# A minibinder for a Neisseria molybdenum ABC transporter ATP-binding protein

We begin with a 69-residue minibinder that rests its first and third helices, and a loop, against our target, the ATP-binding protein of a Neisseria molybdenum ABC transporter.

Starting design: MSMMEILSAFAEEFRRLRRAVSGGADPAEAIEELRRRFEELVARFPEGDLGDDVLERILERRARELAAM

Target: MNIKLAAIIHGSDSSAAQTVLEIFITRLQSQGFRIGGLIATEYMRSDGTQDKCIRGIESGILYPIFQNLGNNSEACRLNPAGLATAANELLSLLEDPPDLAIINRFGVMEATGKGFFQEFLELISAEIPVLTLLNSSKYLQQWRAFTDNEATELAADLESLTTWFNTCIK

Predicted structure:
Amino acid sequence: MNIKLAAIIHGSDSSAAQTVLEIFITRLQSQGFRIGGLIATEYMRSDGTQDKCIRGIESGILYPIFQNLGNNSEACRLNPAGLATAANELLSLLEDPPDLAIINRFGVMEATGKGFFQEFLELISAEIPVLTLLNSSKYLQQWRAFTDNEATELAADLESLTTWFNTCIK
Amino acid sequence: MSMMEILSAFAEEFRRLRRAVSGGADPAEAIEELRRRFEELVARFPEGDLGDDVLERILERRARELAAM
Repeated sequence: MNIKLAAIIHGSDSSAAQTVLEIFITRLQSQGFRIGGLIATEYMRSDGTQDKCIRGIESGILYPIFQNLGNNSEACRLNPAGLATAANELLSLLEDPPDLAIINRFGVMEATGKGFFQEFLELISAEIPVLTLLNSSKYLQQWRAFTDNEATELAADLESLTTWFNTCIK
Repeated sequence: MSMMEILSAFAEEFRRLRRAVSGGADPAEAIEELRRRFEELVARFPEGDLGDDVLERILERRARELAAM
């Protein structure tokens, strides 16, 4: 398999996989690797509650990709302007490729050819290693169809991620 | 032919043409050949709006890279 694409597989709760991903990014940066892309994060709303957003790893910019009200379906609450702006940070990596690009997740939008679907394809075509998160209880079949079973599926542990990344940089 | 197969075949063709231009081949002729190969590959792709748009952008980027050599 020659495509430089992997997903960290998790069930309905992504917390452990997210934590492993964040530790991995920090570890690679401490080793001198340049890591770009987008990572899921939270920030404090004005009412004291936390909200989900996407953070540009290199820019530090917080992109509000969900609307602020309720606990409704993520698809029904998407912020198109925020998604477009975040997508531009991914596309900027094509001009100055990092050692690794993170796309925060492969989710319902990507499974239907929306969200960051096109950015996945552009980064893969540029042979930039891409790592993402995958809720396998929901999107595993769509992911395998998208990747034609050519991508790597990783357990949520640092050894698995490191082994995969080492195959990309050799 | 799946999207990943198209991307893989296109990447292989691009690497071949990049090597040829590095060795002295005319970039304009290489770009023409890249476009022809792209059209052959895309003709075998099942119909879909999103796939066509992104593949065209990938072609344009690679053509610009050859032209800049």

Every structure and binding outcome here is computed, and none has been measured.

On the binder's first helix, Met3 meets target Leu121, Met4 lies against target Phe146 through Asp148, and Arg15 pairs with target Glu127. Binder Ser2 hydrogen-bonds to target Asp148, with binder Glu5 nearby. In the binder's loop, Leu50 covers target Gly113 and Phe117. Along its third helix, Val54, Arg57, Ile58, Arg61 and Arg62 follow the target helix carrying Gln118, Leu121, Glu122 and Ser125.

This design is our first lead. Each mutant carries swaps in the binder and is built from, and compared with, the current lead.

## Histidine in place of Leu7, alanine in place of Leu50

With His7 and Ala50, the binder's predicted affinity falls, so the current lead stays. Binder Leu7 only grazes target Leu121 and Ser125, while Leu50 covers target Gly113 and Phe117. The mutant cannot be placed reliably on the target. Both swaps remove hydrophobic surface, a plausible cause, but we cannot separate them.

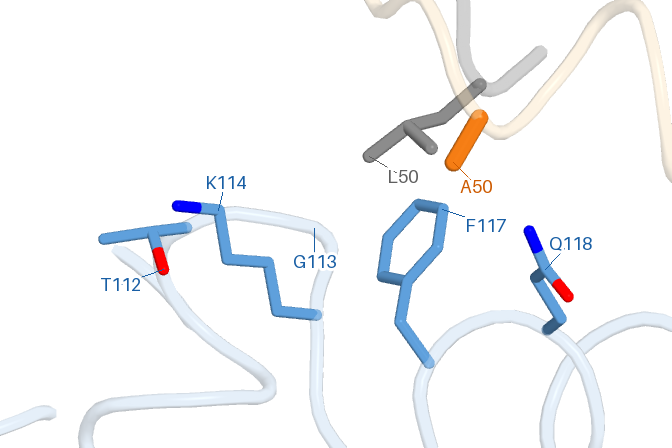
Alanine (orange) in place of binder Leu50 (gray), with target residues including Gly113 and Phe117 in blue. In every panel, a dashed line is a polar contact in that particular model; the discussion ignores those that don't recur across predictions.

## Glutamine in place of Glu5, histidine in place of Arg62

The predicted effect of Gln5 and His62 on binding is favorable, and both carry forward. Binder Glu5 holds a negative charge near target Asp148, whereas neutral glutamine rests against that aspartate and hydrogen-bonds to it. Binder His62 keeps arginine's hydrogen bond to the backbone of target Ser125 and adds packing there. Binder Leu7 and Ile58 also settle onto target Leu121. Relieved repulsion and a closer fit may both contribute.

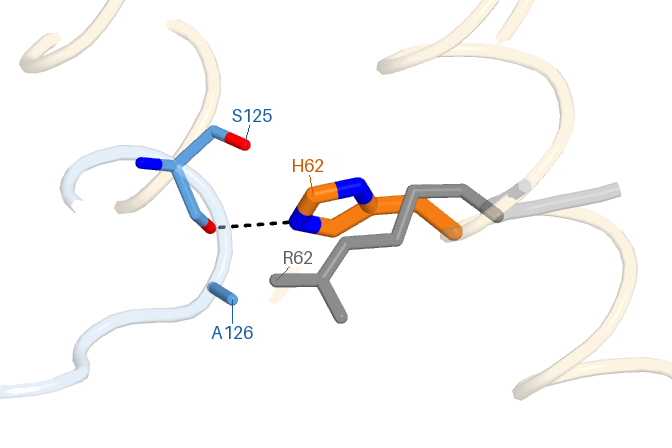
Histidine in place of binder Arg62, beside target Ser125 and Ala126.

## Glutamate in place of Asp53

The Glu53 mutant brings no predicted gain or loss, and we leave it behind. Neither acid makes lasting contact with the target, so the extra length presumably has little to act on.

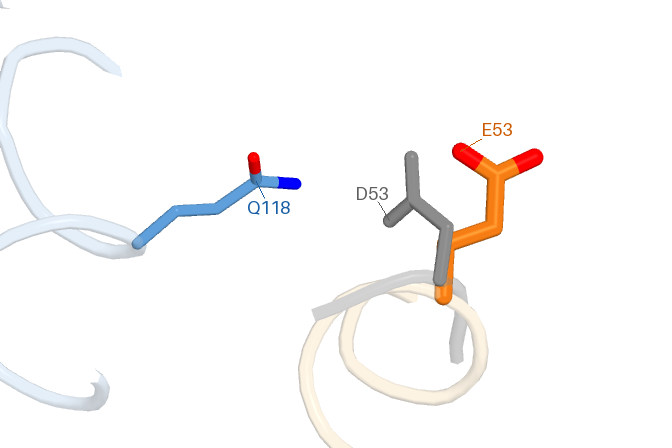
Glutamate in place of binder Asp53, with target Gln118.

## Lysine in place of Leu50, leucine in place of Arg61

Give the binder Lys50 and Leu61, and its modelled affinity falls sharply. The current lead stays. In it, Leu50 covers target Gly113 and Phe117, and Arg61 hydrogen-bonds to target Ser125. The mutant has no dependable bound structure. Placing a charge against a nonpolar patch could be costly, as could removing a polar partner for the serine.

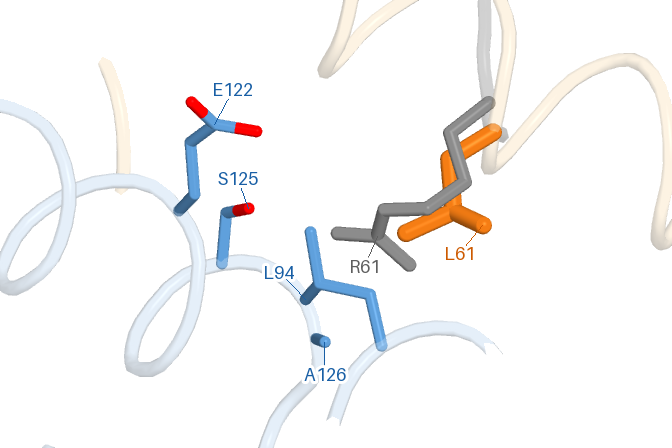
Leucine in place of binder Arg61, with target Leu94, Glu122 and Ser125.

## Isoleucine in place of Ser8, proline in place of Leu50

For Ile8 and Pro50, the computed effect on binding is strongly favorable, and both join the current lead. Binder Ser8 only brushes target Met1 and Ile3, but the larger, hydrophobic isoleucine sits against target Ile3 and Glu150. Binder Met4 now reaches that glutamate too. Proline keeps leucine's contacts with target Gly113 and Phe117, and its ring may stiffen the loop. Either swap, or both, could supply the gain.

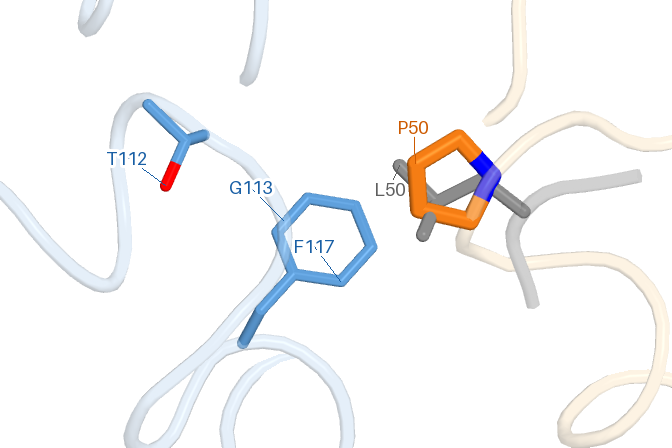
Proline in place of binder Leu50, with target Thr112, Gly113 and Phe117.

## Isoleucine in place of Arg57, lysine in place of Arg61

The Ile57 and Lys61 mutant is one to drop, predicted to bind far worse. Binder Arg57 hydrogen-bonds to target Gln118 and forms a salt bridge with target Glu122, and isoleucine can do neither. Binder Arg61 now bridges to that glutamate and touches target Leu94, and lysine keeps the bridge but loses the leucine. Contacts also shift along the binder's first helix, so the cost may involve how the whole binder sits.

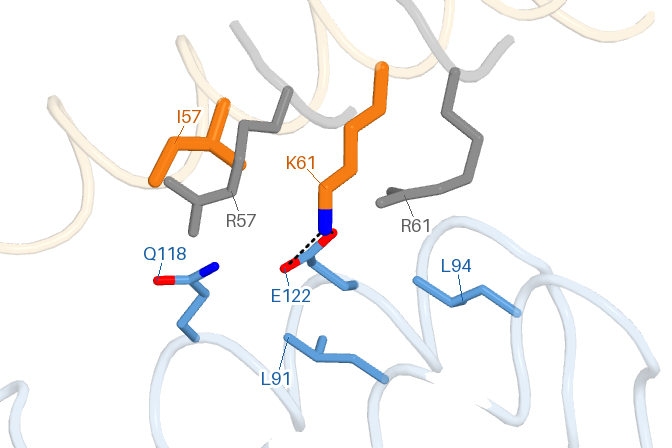
Isoleucine and lysine in place of binder Arg57 and Arg61, with target Leu94, Gln118 and Glu122.

## Arginine in place of Ile58

We change the binder through Arg58 alone, and its predicted affinity falls steeply, so isoleucine stays. Binder Ile58 nestles among target Leu121, Glu122 and Ser125, while the mutant finds no convincing placement. Even with a glutamate nearby, this spot seems too snug for a long, charged side chain.

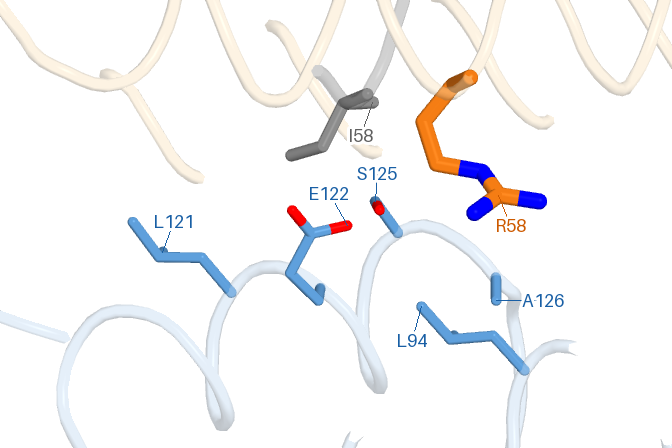
Arginine in place of binder Ile58, with target Leu121, Glu122 and Ser125.

## Tyrosine in place of Gln5, glutamate in place of Arg57

The expected effect of Tyr5 and Glu57 on binding is strongly unfavorable, and we keep neither. Tyrosine loses glutamine's hydrogen bond to target Asp148 and only skims it. Binder Glu57 gives up the bond to target Gln118 and turns the salt bridge with target Glu122 into a meeting of negative charges. Either could hurt.

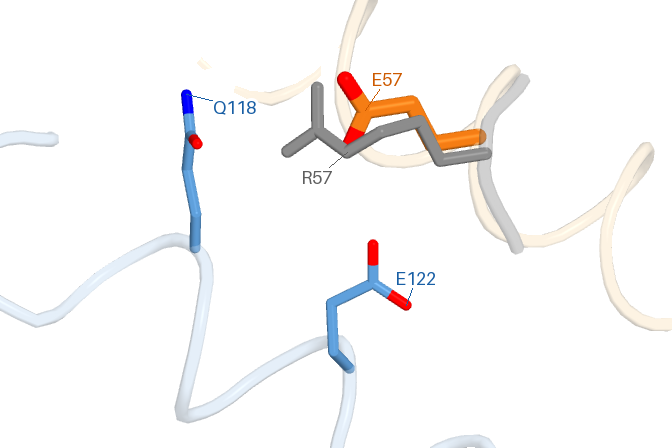
Glutamate in place of binder Arg57, with target Gln118 and Glu122.

## Asparagine in place of Arg57

The Asn57 mutant shows neither gain nor loss in predicted binding, and arginine stays. Yet asparagine loses both the hydrogen bond to target Gln118 and the bridge to target Glu122, which it scarcely reaches. Those bonds therefore look dispensable, and their loss alone probably does not explain the isoleucine and glutamate mutants.

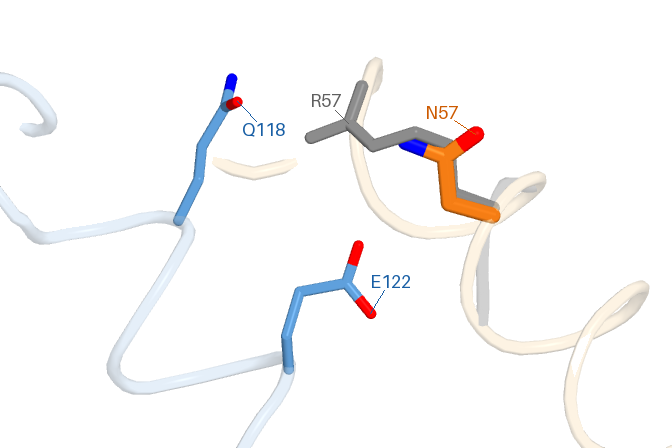
Asparagine in place of binder Arg57, with target Gln118 and Glu122.

## Leucine in place of Ala11

With Leu11, the binder's modelled affinity rises, and we have a new lead. Alanine hardly reaches target Met1 and Glu127, whereas leucine rests on target Ser125. Around it, binder Leu7 gains target Ile124 and Ser125, and binder Arg18 bridges to target Glu127, although binder Met4 loses target Glu150. Leucine appears to fill a gap and help seat the helix.

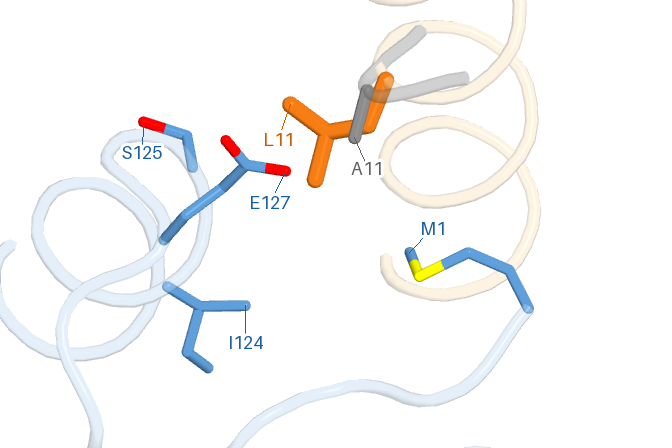
Leucine in place of binder Ala11, with target Met1, Ile124, Ser125 and Glu127.

## Tyrosine in place of Phe10

The computed effect of Tyr10 on binding is negligible, so phenylalanine stays. Neither ring holds a contact with the target. Binder Leu7 slips off target Ser125, apparently at little cost.

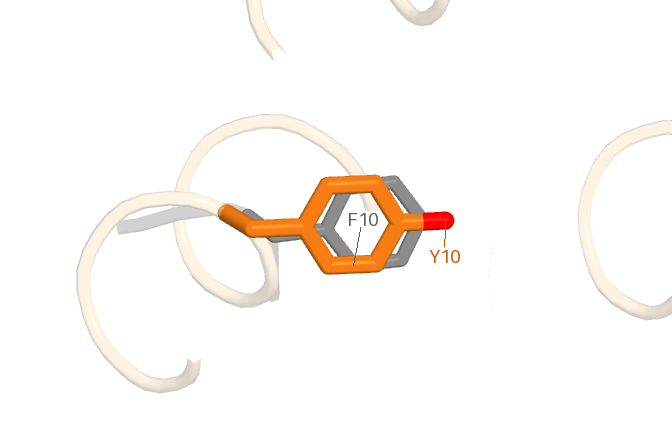
Tyrosine in place of binder Phe10, with no target residue close enough to draw.

## Proline in place of Glu47, arginine in place of Glu60

The Pro47 and Arg60 mutant is predicted to bind about as well as the current lead, which stays. Neither position engages the target steadily before or after, which may explain why such different chemistry passes unnoticed.

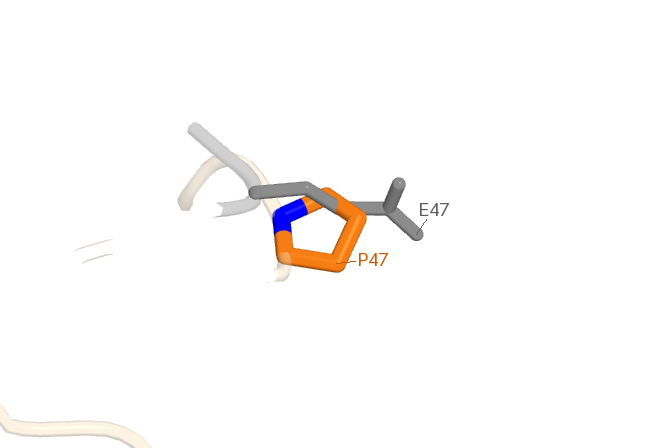
Proline in place of binder Glu47, with no target residue in range.

## Methionine in place of Arg15, glutamate in place of Asp53

Give the binder Met15 and Glu53, and its expected affinity holds steady. Neither carries forward. Methionine keeps arginine's contact with target Met1 and trades the salt bridge to target Glu127 for packing, suggesting that this charge pair is optional. Binder position 53 remains unengaged.

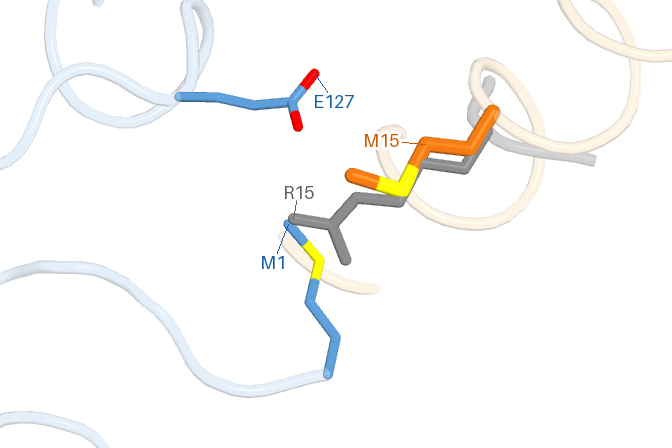
Methionine in place of binder Arg15, with target Met1 and Glu127.

## Glutamate in place of Asp53, arginine in place of Ala68

For Glu53 and Arg68, the predicted effect on binding is essentially nil, and the current lead stands. Both lie on the binder's third helix, but neither the old nor the new side chains find a stable target partner.

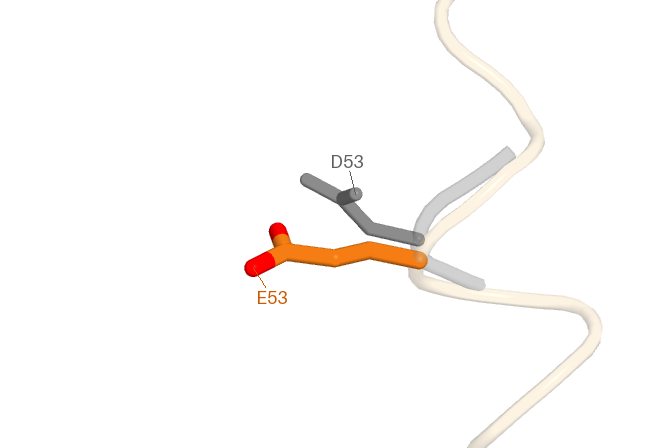
Glutamate in place of binder Asp53, with no target residue near enough to show.

## Arginine in place of Gly23, glutamate in place of Asp53

The Arg23 and Glu53 mutant comes out level in computed binding, and we set it aside. Binder position 23 lies beyond the contacting stretch of the first helix and, like position 53, makes no lasting contact in either form.

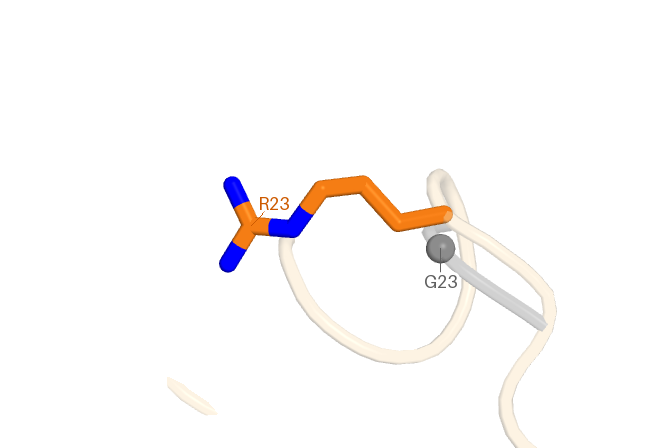
Arginine in place of binder Gly23, with no target residue nearby.

## Isoleucine in place of Arg18, histidine in place of Arg61

With Ile18 and His61, the binder's predicted affinity falls, so both arginines stay. Isoleucine loses the salt bridge to target Glu127 and makes no steady contact in return. Binder Arg61 leans on target Leu94, while the shorter histidine only brushes target Leu94 and Ala126. Either loss could be responsible.

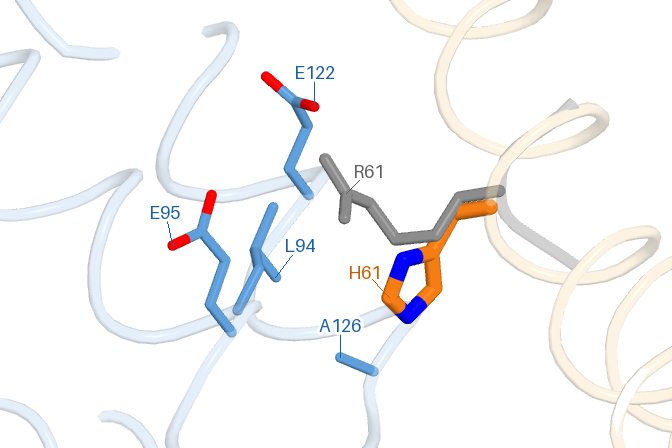
Histidine in place of binder Arg61, with target Leu94, Glu122 and Ala126.

## Phenylalanine in place of Leu11, alanine in place of Glu12

The modelled effect of Phe11 and Ala12 on binding is strongly unfavorable, and we discard both. Phenylalanine only grazes target Ser125, where leucine rests, and alanine loses glutamate's contact with target Met1. Binder Leu7 also leaves target Ile124 and Ser125, and binder Ile58 leaves target Glu122. The bulky ring may wedge the surfaces apart, though the alanine could share the blame.

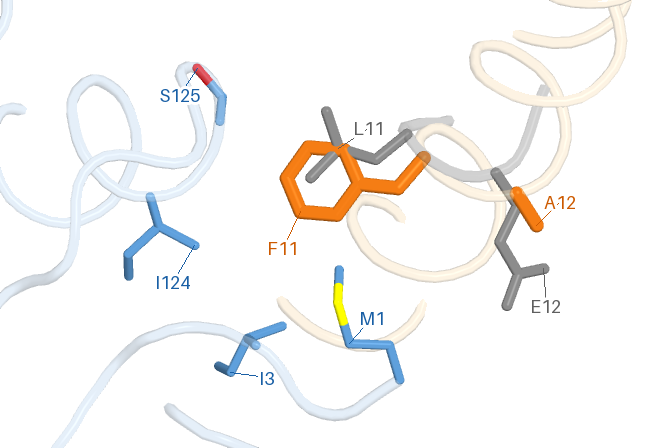
Phenylalanine and alanine in place of binder Leu11 and Glu12, with target Met1, Ile3, Ile124 and Ser125.

## Gln5, Ile8, Leu11, Pro50 and His62 together

The best design overall is: MSMMQILIAFLEEFRRLRRAVSGGADPAEAIEELRRRFEELVARFPEGDPGDDVLERILERHARELAAM

It has glutamine in place of Glu5, isoleucine in place of Ser8, leucine in place of Ala11, proline in place of Leu50 and histidine in place of Arg62. Its interface is confidently modelled, and it is predicted to bind far better than the starting design.

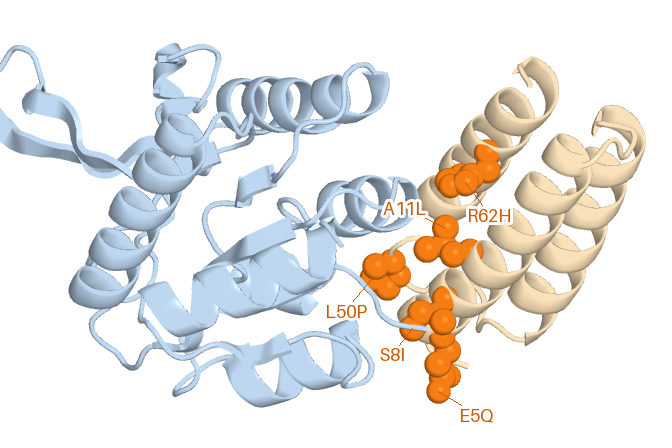
The final complex, with the target pale blue, the binder pale orange and side chains that differ from the start as orange spheres.

So what does this target want? On the binder's first helix, the predictions favor a hydrophobic face of Met3, Met4, Leu7, Ile8 and Leu11, spread over target Ile3, Leu121, Ile124, Ser125 and Phe146, with neutral Gln5 bonding to target Asp148. Leu11 is the one gain traced to a single swap. They also favor a nonpolar residue such as proline at binder position 50, against target Phe117. On the binder's third helix, they favor compact, hydrophobic Val54 and Ile58 over target Leu121, a long Arg61 reaching target Leu94, and a hydrogen-bond donor at 62 for the backbone of target Ser125.

The clearest thing to avoid is arginine at binder position 58. Paired swaps warn, less directly, against histidine at 7, alanine or lysine at 50, aromatic rings at 5 or 11, trimming Glu12, replacing Arg18 or Arg61, and placing acids beside target Glu122 or Asp148. The salt bridges from binder Arg15 and Arg57 each appear replaceable, and swaps off the contact surface change little. Above all, the predictions favor well-fitted nonpolar side chains in the middle of the interface, with compatible polar partners around them.